Amino acid replacements in a nanobody modelled against a PepSY domain-containing protein

Target, a PepSY domain-containing protein or one domain of it: MSFTHAANETSSIRTPAGQSLSLGDSYADMQSRMHLSPSSMITHELQEGKNRYLAMDYTYEVENMLYTITIVNDRVKKIEWLNTDQDMQTKITKQ

Starting nanobody, numbered sequentially along the chain: EVQLVESGGGVVQPGGSLRLSCVASRIDYILYVVAWYRQTPGNQRDWLATITLTGRTKYADSVKGRFTVSRDNAKNTVYLQMNSLRPEDTALYYCRDLKDDYWGQGTLVTVSS

Modelled complex:
Amino acid sequence: MSFTHAANETSSIRTPAGQSLSLGDSYADMQSRMHLSPSSMITHELQEGKNRYLAMDYTYEVENMLYTITIVNDRVKKIEWLNTDQDMQTKITKQ
Amino acid sequence: EVQLVESGGGVVQPGGSLRLSCVASRIDYILYVVAWYRQTPGNQRDWLATITLTGRTKYADSVKGRFTVSRDNAKNTVYLQMNSLRPEDTALYYCRDLKDDYWGQGTLVTVSS
Repeated sequence: MSFTHAANETSSIRTPAGQSLSLGDSYADMQSRMHLSPSSMITHELQEGKNRYLAMDYTYEVENMLYTITIVNDRVKKIEWLNTDQDMQTKITKQ
Repeated sequence: EVQLVESGGGVVQPGGSLRLSCVASRIDYILYVVAWYRQTPGNQRDWLATITLTGRTKYADSVKGRFTVSRDNAKNTVYLQMNSLRPEDTALYYCRDLKDDYWGQGTLVTVSS
């Protein structure tokens, strides 16, 4: 059984600036609370049931943390985080 | 669905060099944080190196100084430059996308005379 490295999905985070960002917050809230420029912005299609939505992924790399905030219709739809160092230093011991 | 695709493996003499490449199967999938691993038969996959979107790198002690991970974001491609290759570097080499946990099929590197 391998240990997964996939990003963690959550409903809220404490941002690097020490503020709270949650699902449903606006794009403006994300900008002010992250308090830095994103490292990447990617547009993609998000499908929920029969509906398709235009989504924008904003990615922030801060030290060893990668945050990805997905915006749909000016609202935070998904928040993901990954600690890029945690599993890099450890051998995968189960396969 | 996304798969990673490694290339550049082959047979090389001890002391030689190879450069491996890693791309995504879909052109619209951005490689964010990519790690390289290798595996010999009957053993677990060993982590070798990681590179982040902004180019920050880390290496396993076993390859530090001999292997270099790099990326070309315009081509959405991650590379592993392997220098001073040794017979113990013979393995199947994989790239892995740490953001969404996608793997490639692997590319074989054989170091022998």

All structures and effects described here came from computation and scoring of the interface, not from experiment.

The D100V/D101H mutant, altered in CDR3, was a poorer predicted binder than the starting sequence, which remained the parent. Neither could be placed reliably on the target, so no contacts explained the difference.

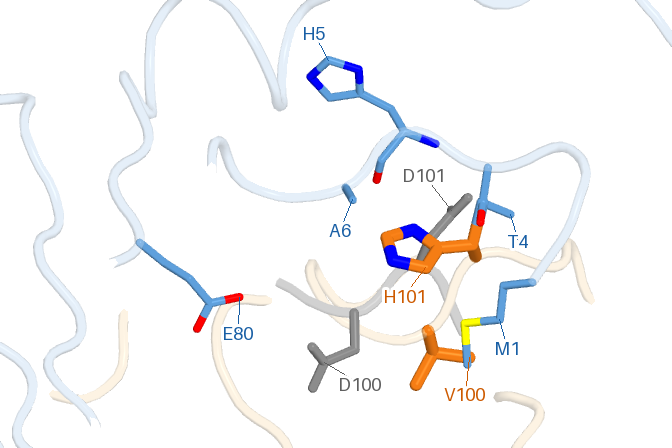
Binder replacements D100V/D101H near target T4, H5, A6 and E80, with old side chains in gray, new ones in orange and target residues in blue. The close-ups each come from a single predicted structure, whose polar contacts are dashed; the text follows the consensus of the predictions, so the two can differ.

A35N, in CDR1, was inferior by the score and was not kept. The binding mode stayed uncertain with either alanine or the larger, polar asparagine, leaving the cause unresolved.

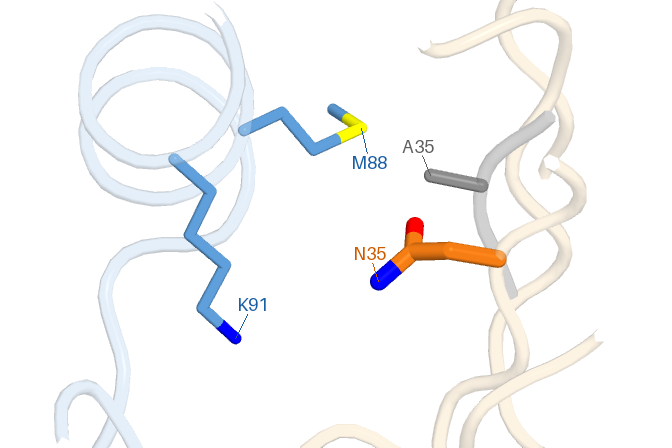
Binder replacement A35N with target M88 and K91.

The CDR3 replacement D101S was predicted to be advantageous and entered the parent sequence. The complex now adopted a defined arrangement, although S101 itself made no consistent contact with the target. Any benefit of removing the negative charge was therefore probably indirect.

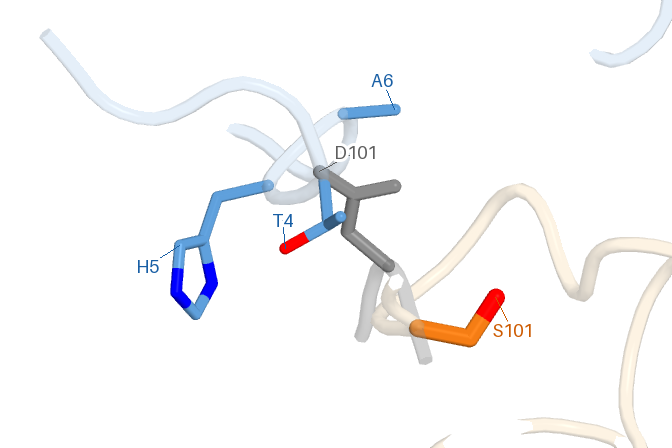
Binder replacement D101S with target T4, H5 and A6.

On this new parent, A35N was predicted to be severely damaging. A35 had no stable target contact to lose, yet the mutant could no longer be positioned with confidence. Asparagine may have been too large or too polar for the available space.

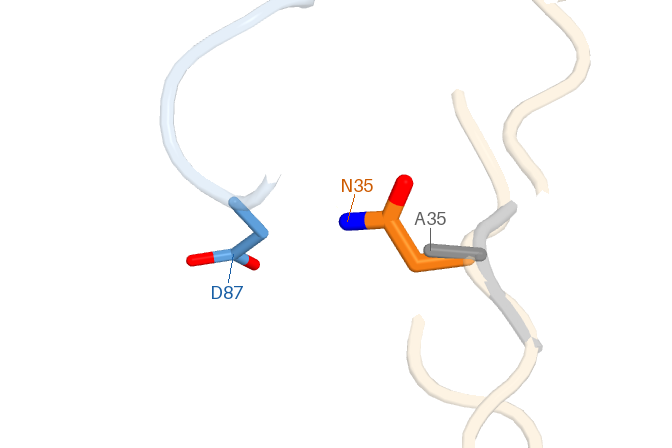
Binder replacement A35N, laid onto the earlier design's pose, with target D87.

T54R, in CDR2, gave a better predicted binder and was carried forward. T54 had rested against E61, in a target strand, and hydrogen bonded to it through both backbone and side chain. R54 kept the backbone bond and the packing, gave up the side-chain bond and extended to target S39. The longer reach may have helped; no salt bridge with E61 was seen.

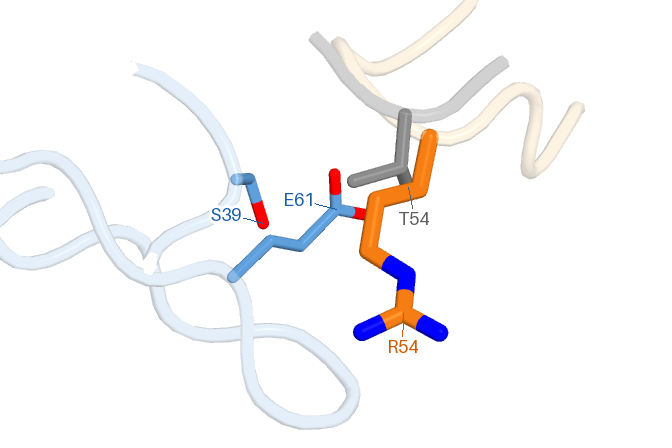
Binder replacement T54R with target S39 and E61.

The A35N/K58R mutant was far inferior to the parent sequence by the score. K58, in CDR2, had lain against target D85 and M88, but the mutant had no dependable binding mode. Because A35N alone had already had this effect, the result said little about arginine at position 58.

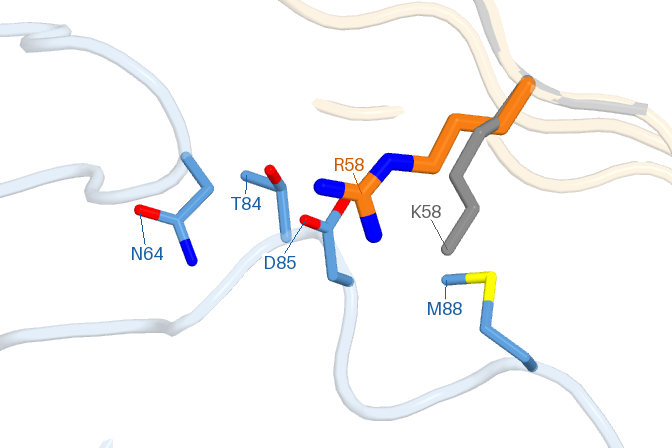
Binder replacement K58R, laid onto the earlier design's pose, with target N64, T84, D85 and M88.

L53Y/D100L yielded a much poorer predicted binder. In the parent, L53 of CDR2 touched target S39 and made a backbone hydrogen bond to target E61, whereas D100 had no regular partner. The mutant could not be placed reliably. A tyrosine ring may have fitted badly against the target strands, but its effect was not separated from that of D100L.

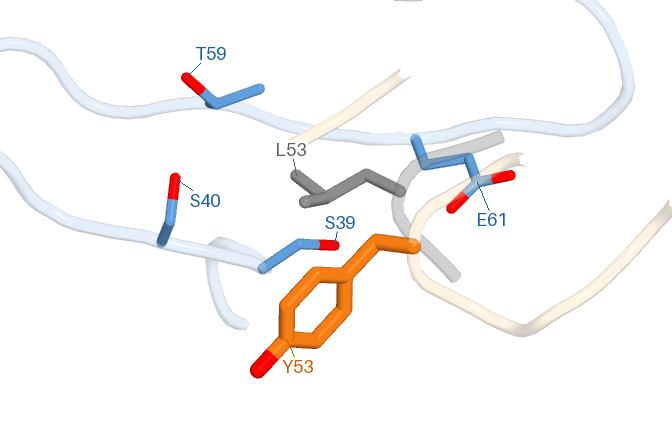
Binder replacement L53Y with target S39, S40, T59 and E61.

The CDR3 mutant L98S/D100N was superior by the score and became the parent sequence. L98 had packed against target L82 and D87, whereas S98 hydrogen bonded to D87, a helix residue. N100 only grazed target A6. New contacts also appeared from binder A35 to target D87, from binder L53 to target L66 and from binder R96 to target T4. A small hydroxyl side chain plausibly suited the carboxylate better than leucine and allowed a closer fit, although neither replacement was tested alone.

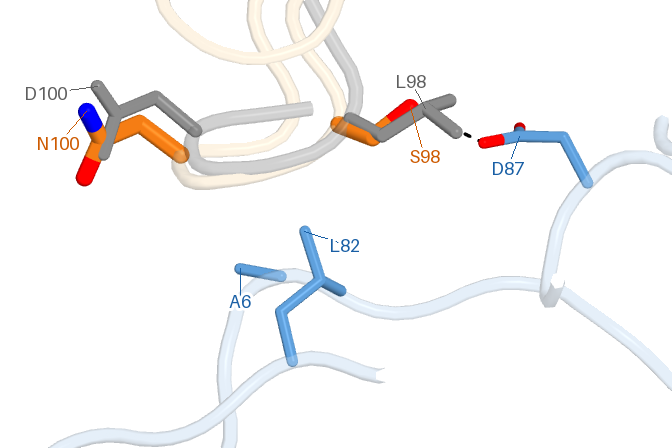
Binder replacements L98S/D100N with target A6, L82 and D87.

R54N/R96Y was predicted to be damaging and was discarded. N54 retained the packing and its own backbone bond to target E61, and hydrogen bonded to target S39. The larger change was in CDR3, where R96 had formed a salt bridge with target D87, bonded to the backbone of target H5 and lain against target T4. Y96 only brushed these residues, and binder A35 and Y37 also lost hold of D87. Removal of the positive charge beside D87 was the likelier cause.

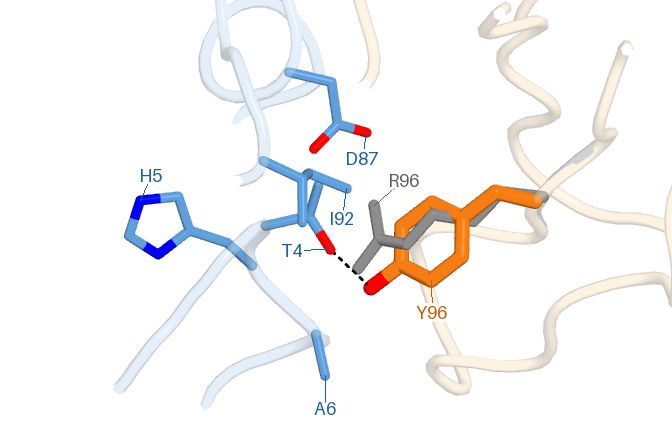
Binder replacement R96Y with target T4, H5, A6 and D87.

The reversion R54T was predicted to be tolerated, with essentially no change, and the parent kept R54. Threonine lost the contact with target S39 but restored its side-chain hydrogen bond to target E61, while its backbone bond persisted. The earlier advantage of arginine thus appeared to depend on the surrounding sequence.

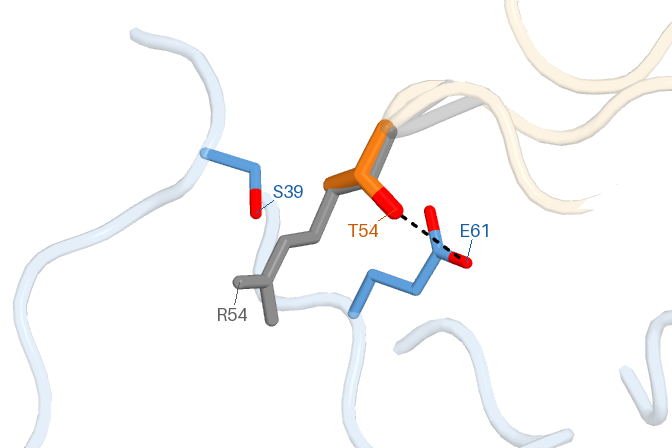
Binder replacement R54T with target S39 and E61.

By the score, L53H/R54Y was markedly inferior. L53 had nestled against target S39, T59 and L66 and made a backbone hydrogen bond to target E61. H53 lost that bond and only skimmed target S39, S40 and E61, whereas Y54 preserved most of the contacts of arginine. This suggested that position 53 was chiefly responsible, with aliphatic leucine fitting better than either ring tried there, though both rings came with a second replacement.

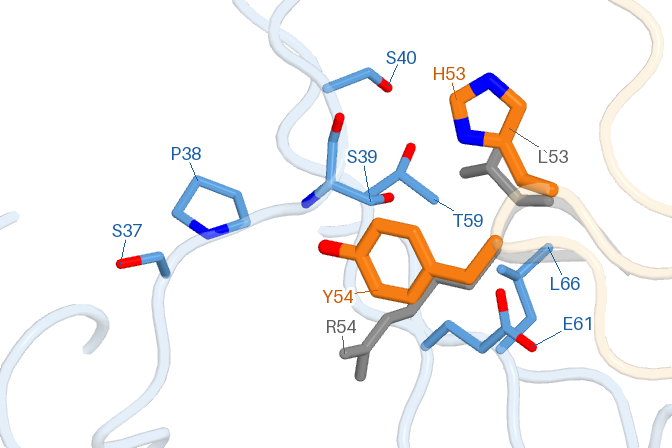
Binder replacements L53H/R54Y with target S39, S40, T59, E61 and L66.

The single replacement K58I produced a far poorer predicted binder. In the current parent, K58 formed a salt bridge with D85 in a target loop. Isoleucine, which is shorter, branched and uncharged, could not supply this interaction, and the binding mode became uncertain. The charge pair therefore seemed important for holding CDR2 in place.

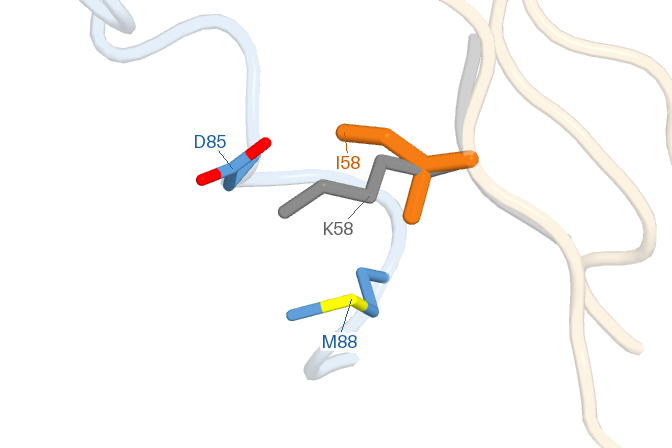
Binder replacement K58I, laid onto the earlier design's pose, with target D85 and M88.

S98A/S101H was predicted to be highly damaging. Lacking the hydroxyl, A98 lost the hydrogen bond to target D87 and made only marginal contacts. H101 lay against target T4 and H5, whereas S101 had touched target A6. Binder A35 and Y37 again disengaged from D87. Small size alone was apparently insufficient at position 98, although the histidine may have shared the blame.

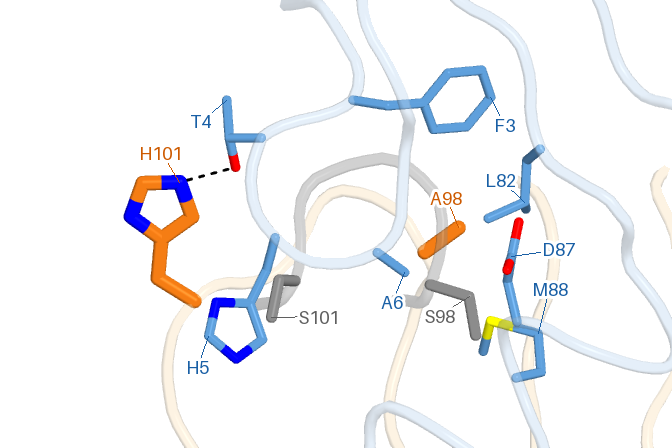
Binder replacements S98A/S101H with target T4, H5, A6, L82 and D87.

The V34T/S98L mutant was also a much poorer predicted binder. Neither valine nor threonine at CDR1 position 34 consistently contacted the target. Leucine at position 98 exchanged the hydrogen bond to target D87 for glancing contacts. Binder Y32 gained a hydrogen bond and packing with target S40, but binder V33 lost its packing against target L82, as did binder A35 and Y37 against D87. This again pointed to a role for S98, without excluding an effect of V34T.

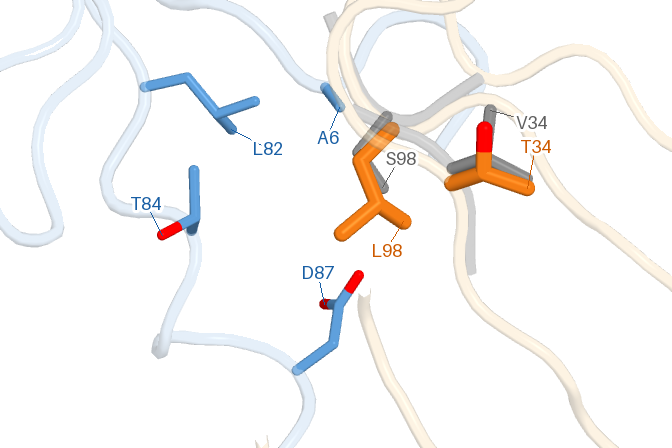
Binder replacements V34T/S98L with target A6, L82, T84 and D87.

R56K, in CDR2, was predicted to be neutral and was not adopted. R56 had touched target N64, hydrogen bonded to target T84 and formed a salt bridge with target D85. K56 made only a hydrogen bond to N64. That this cost nothing discernible suggested that the particular contacts of R56 were dispensable.

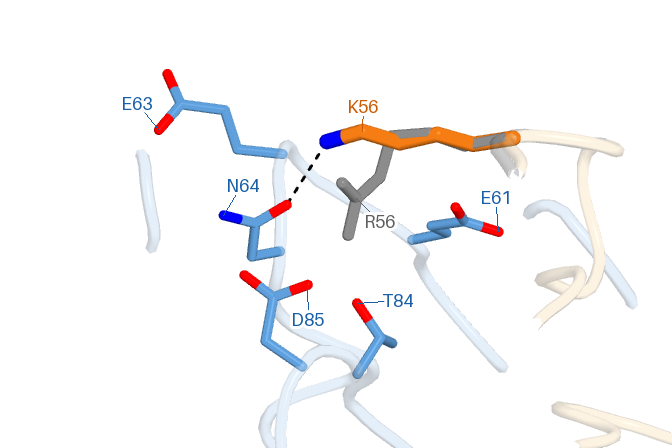
Binder replacement R56K with target N64, T84 and D85.

K58R/S101D gave a better predicted binder and was taken as the parent sequence. R58 maintained the salt bridge with target D85, and D101 lay against target H5 as well as A6, which serine had touched. The guanidinium group may have paired more favorably with the carboxylate, or aspartate may have covered more of the target's N-terminal loop; the two could not be distinguished. Position 101 thereby regained its starting residue, so the early benefit of serine probably depended on context.

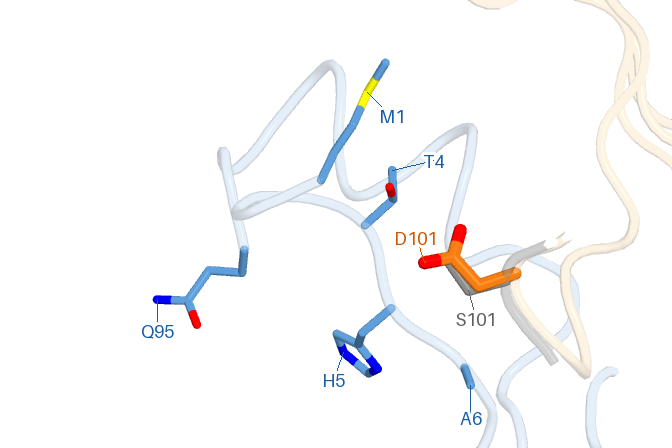
Binder replacement S101D with target T4, H5 and A6.

Introduced into this parent, A35N was greatly inferior by the score. A35 now sat directly against target D87, and with asparagine the complex had no reliable arrangement. Together with the earlier A35N mutants, this suggested that there was little room beyond a methyl group.

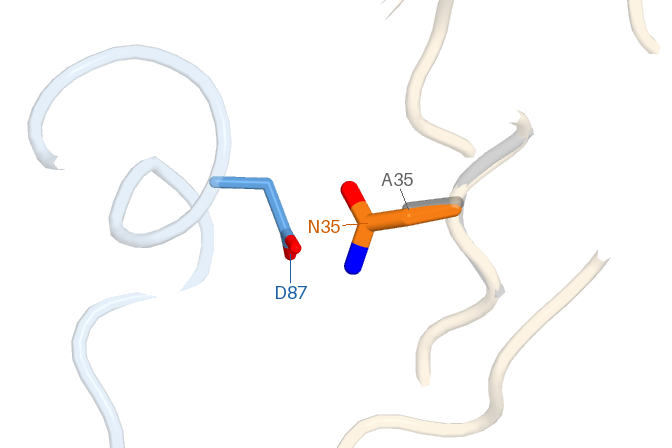
Binder replacement A35N, laid onto the earlier design's pose, with target D87.

The CDR2 mutant T50E/R56Q was predicted to be strongly damaging and was rejected. T50 had lightly touched target T84 and D87, and R56 had rested against target E63 and N64. The mutant could not be positioned with confidence. Adding a negative charge and removing a positive one probably disfavored this acidic surface, although the individual effects were unknown.

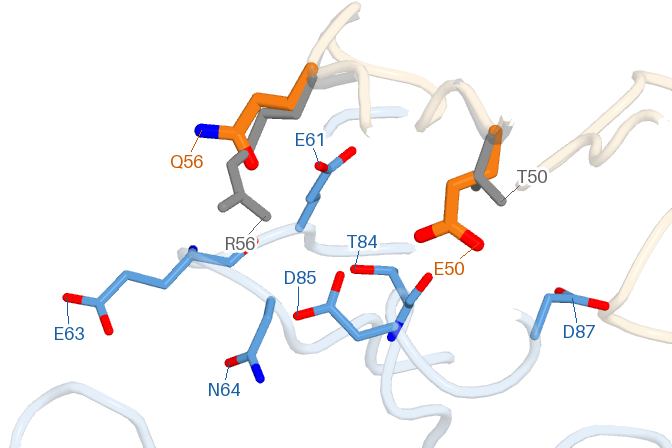
Binder replacements T50E/R56Q, laid onto the earlier design's pose, with target E63, N64, T84, D85 and D87.

The best design overall carried T54R/K58R/L98S/D100N. It was a far better predicted binder than the starting nanobody and had a confidently modelled interface.

Its sequence was: EVQLVESGGGVVQPGGSLRLSCVASRIDYILYVVAWYRQTPGNQRDWLATITLRGRTRYADSVKGRFTVSRDNAKNTVYLQMNSLRPEDTALYYCRDSKNDYWGQGTLVTVSS

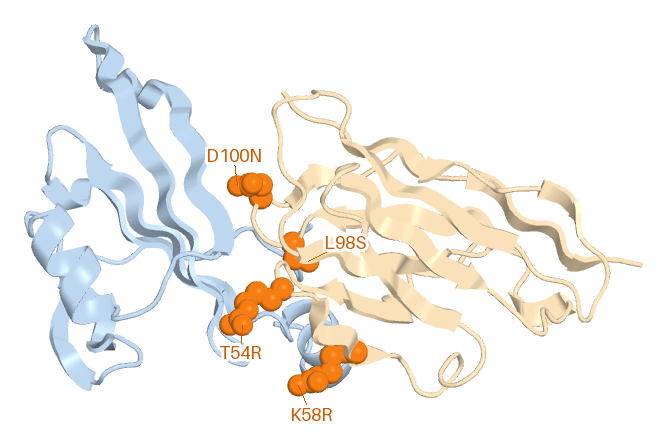
The final complex, with the target in pale blue, the binder in pale orange and side chains that differ from the start as orange spheres.

Overall, the predictions favored a binder that met the target's acidic residues with positive charges and hydrogen-bond donors. Target D87 was central, forming a salt bridge with binder R96 and hydrogen bonds with binder S98 and framework Y37, while binder A35 and framework W47 lay against it. Target D85 called for a basic residue at position 58, either lysine or arginine. Binder K99, which was never varied, formed a salt bridge with target E80 and a backbone hydrogen bond with target A7.

Along the target strands, the models favored leucine at binder position 53, against target S39, T59 and L66, with binder T52 and the backbone of residues 53 and 54 bonding to target E61. Binder I30, Y32 and V33 added packing against target I42, T59 and L82, respectively. There was more latitude elsewhere in the binder: arginine or threonine at position 54, arginine or lysine at 56, and serine or aspartate at 101, depending on context.

The predictions argued most directly against asparagine at binder position 35 and isoleucine at 58. On the evidence of double mutants, they also disfavored rings at position 53, loss of R96 or the S98 hydroxyl, and a more negative CDR2 facing this acidic surface.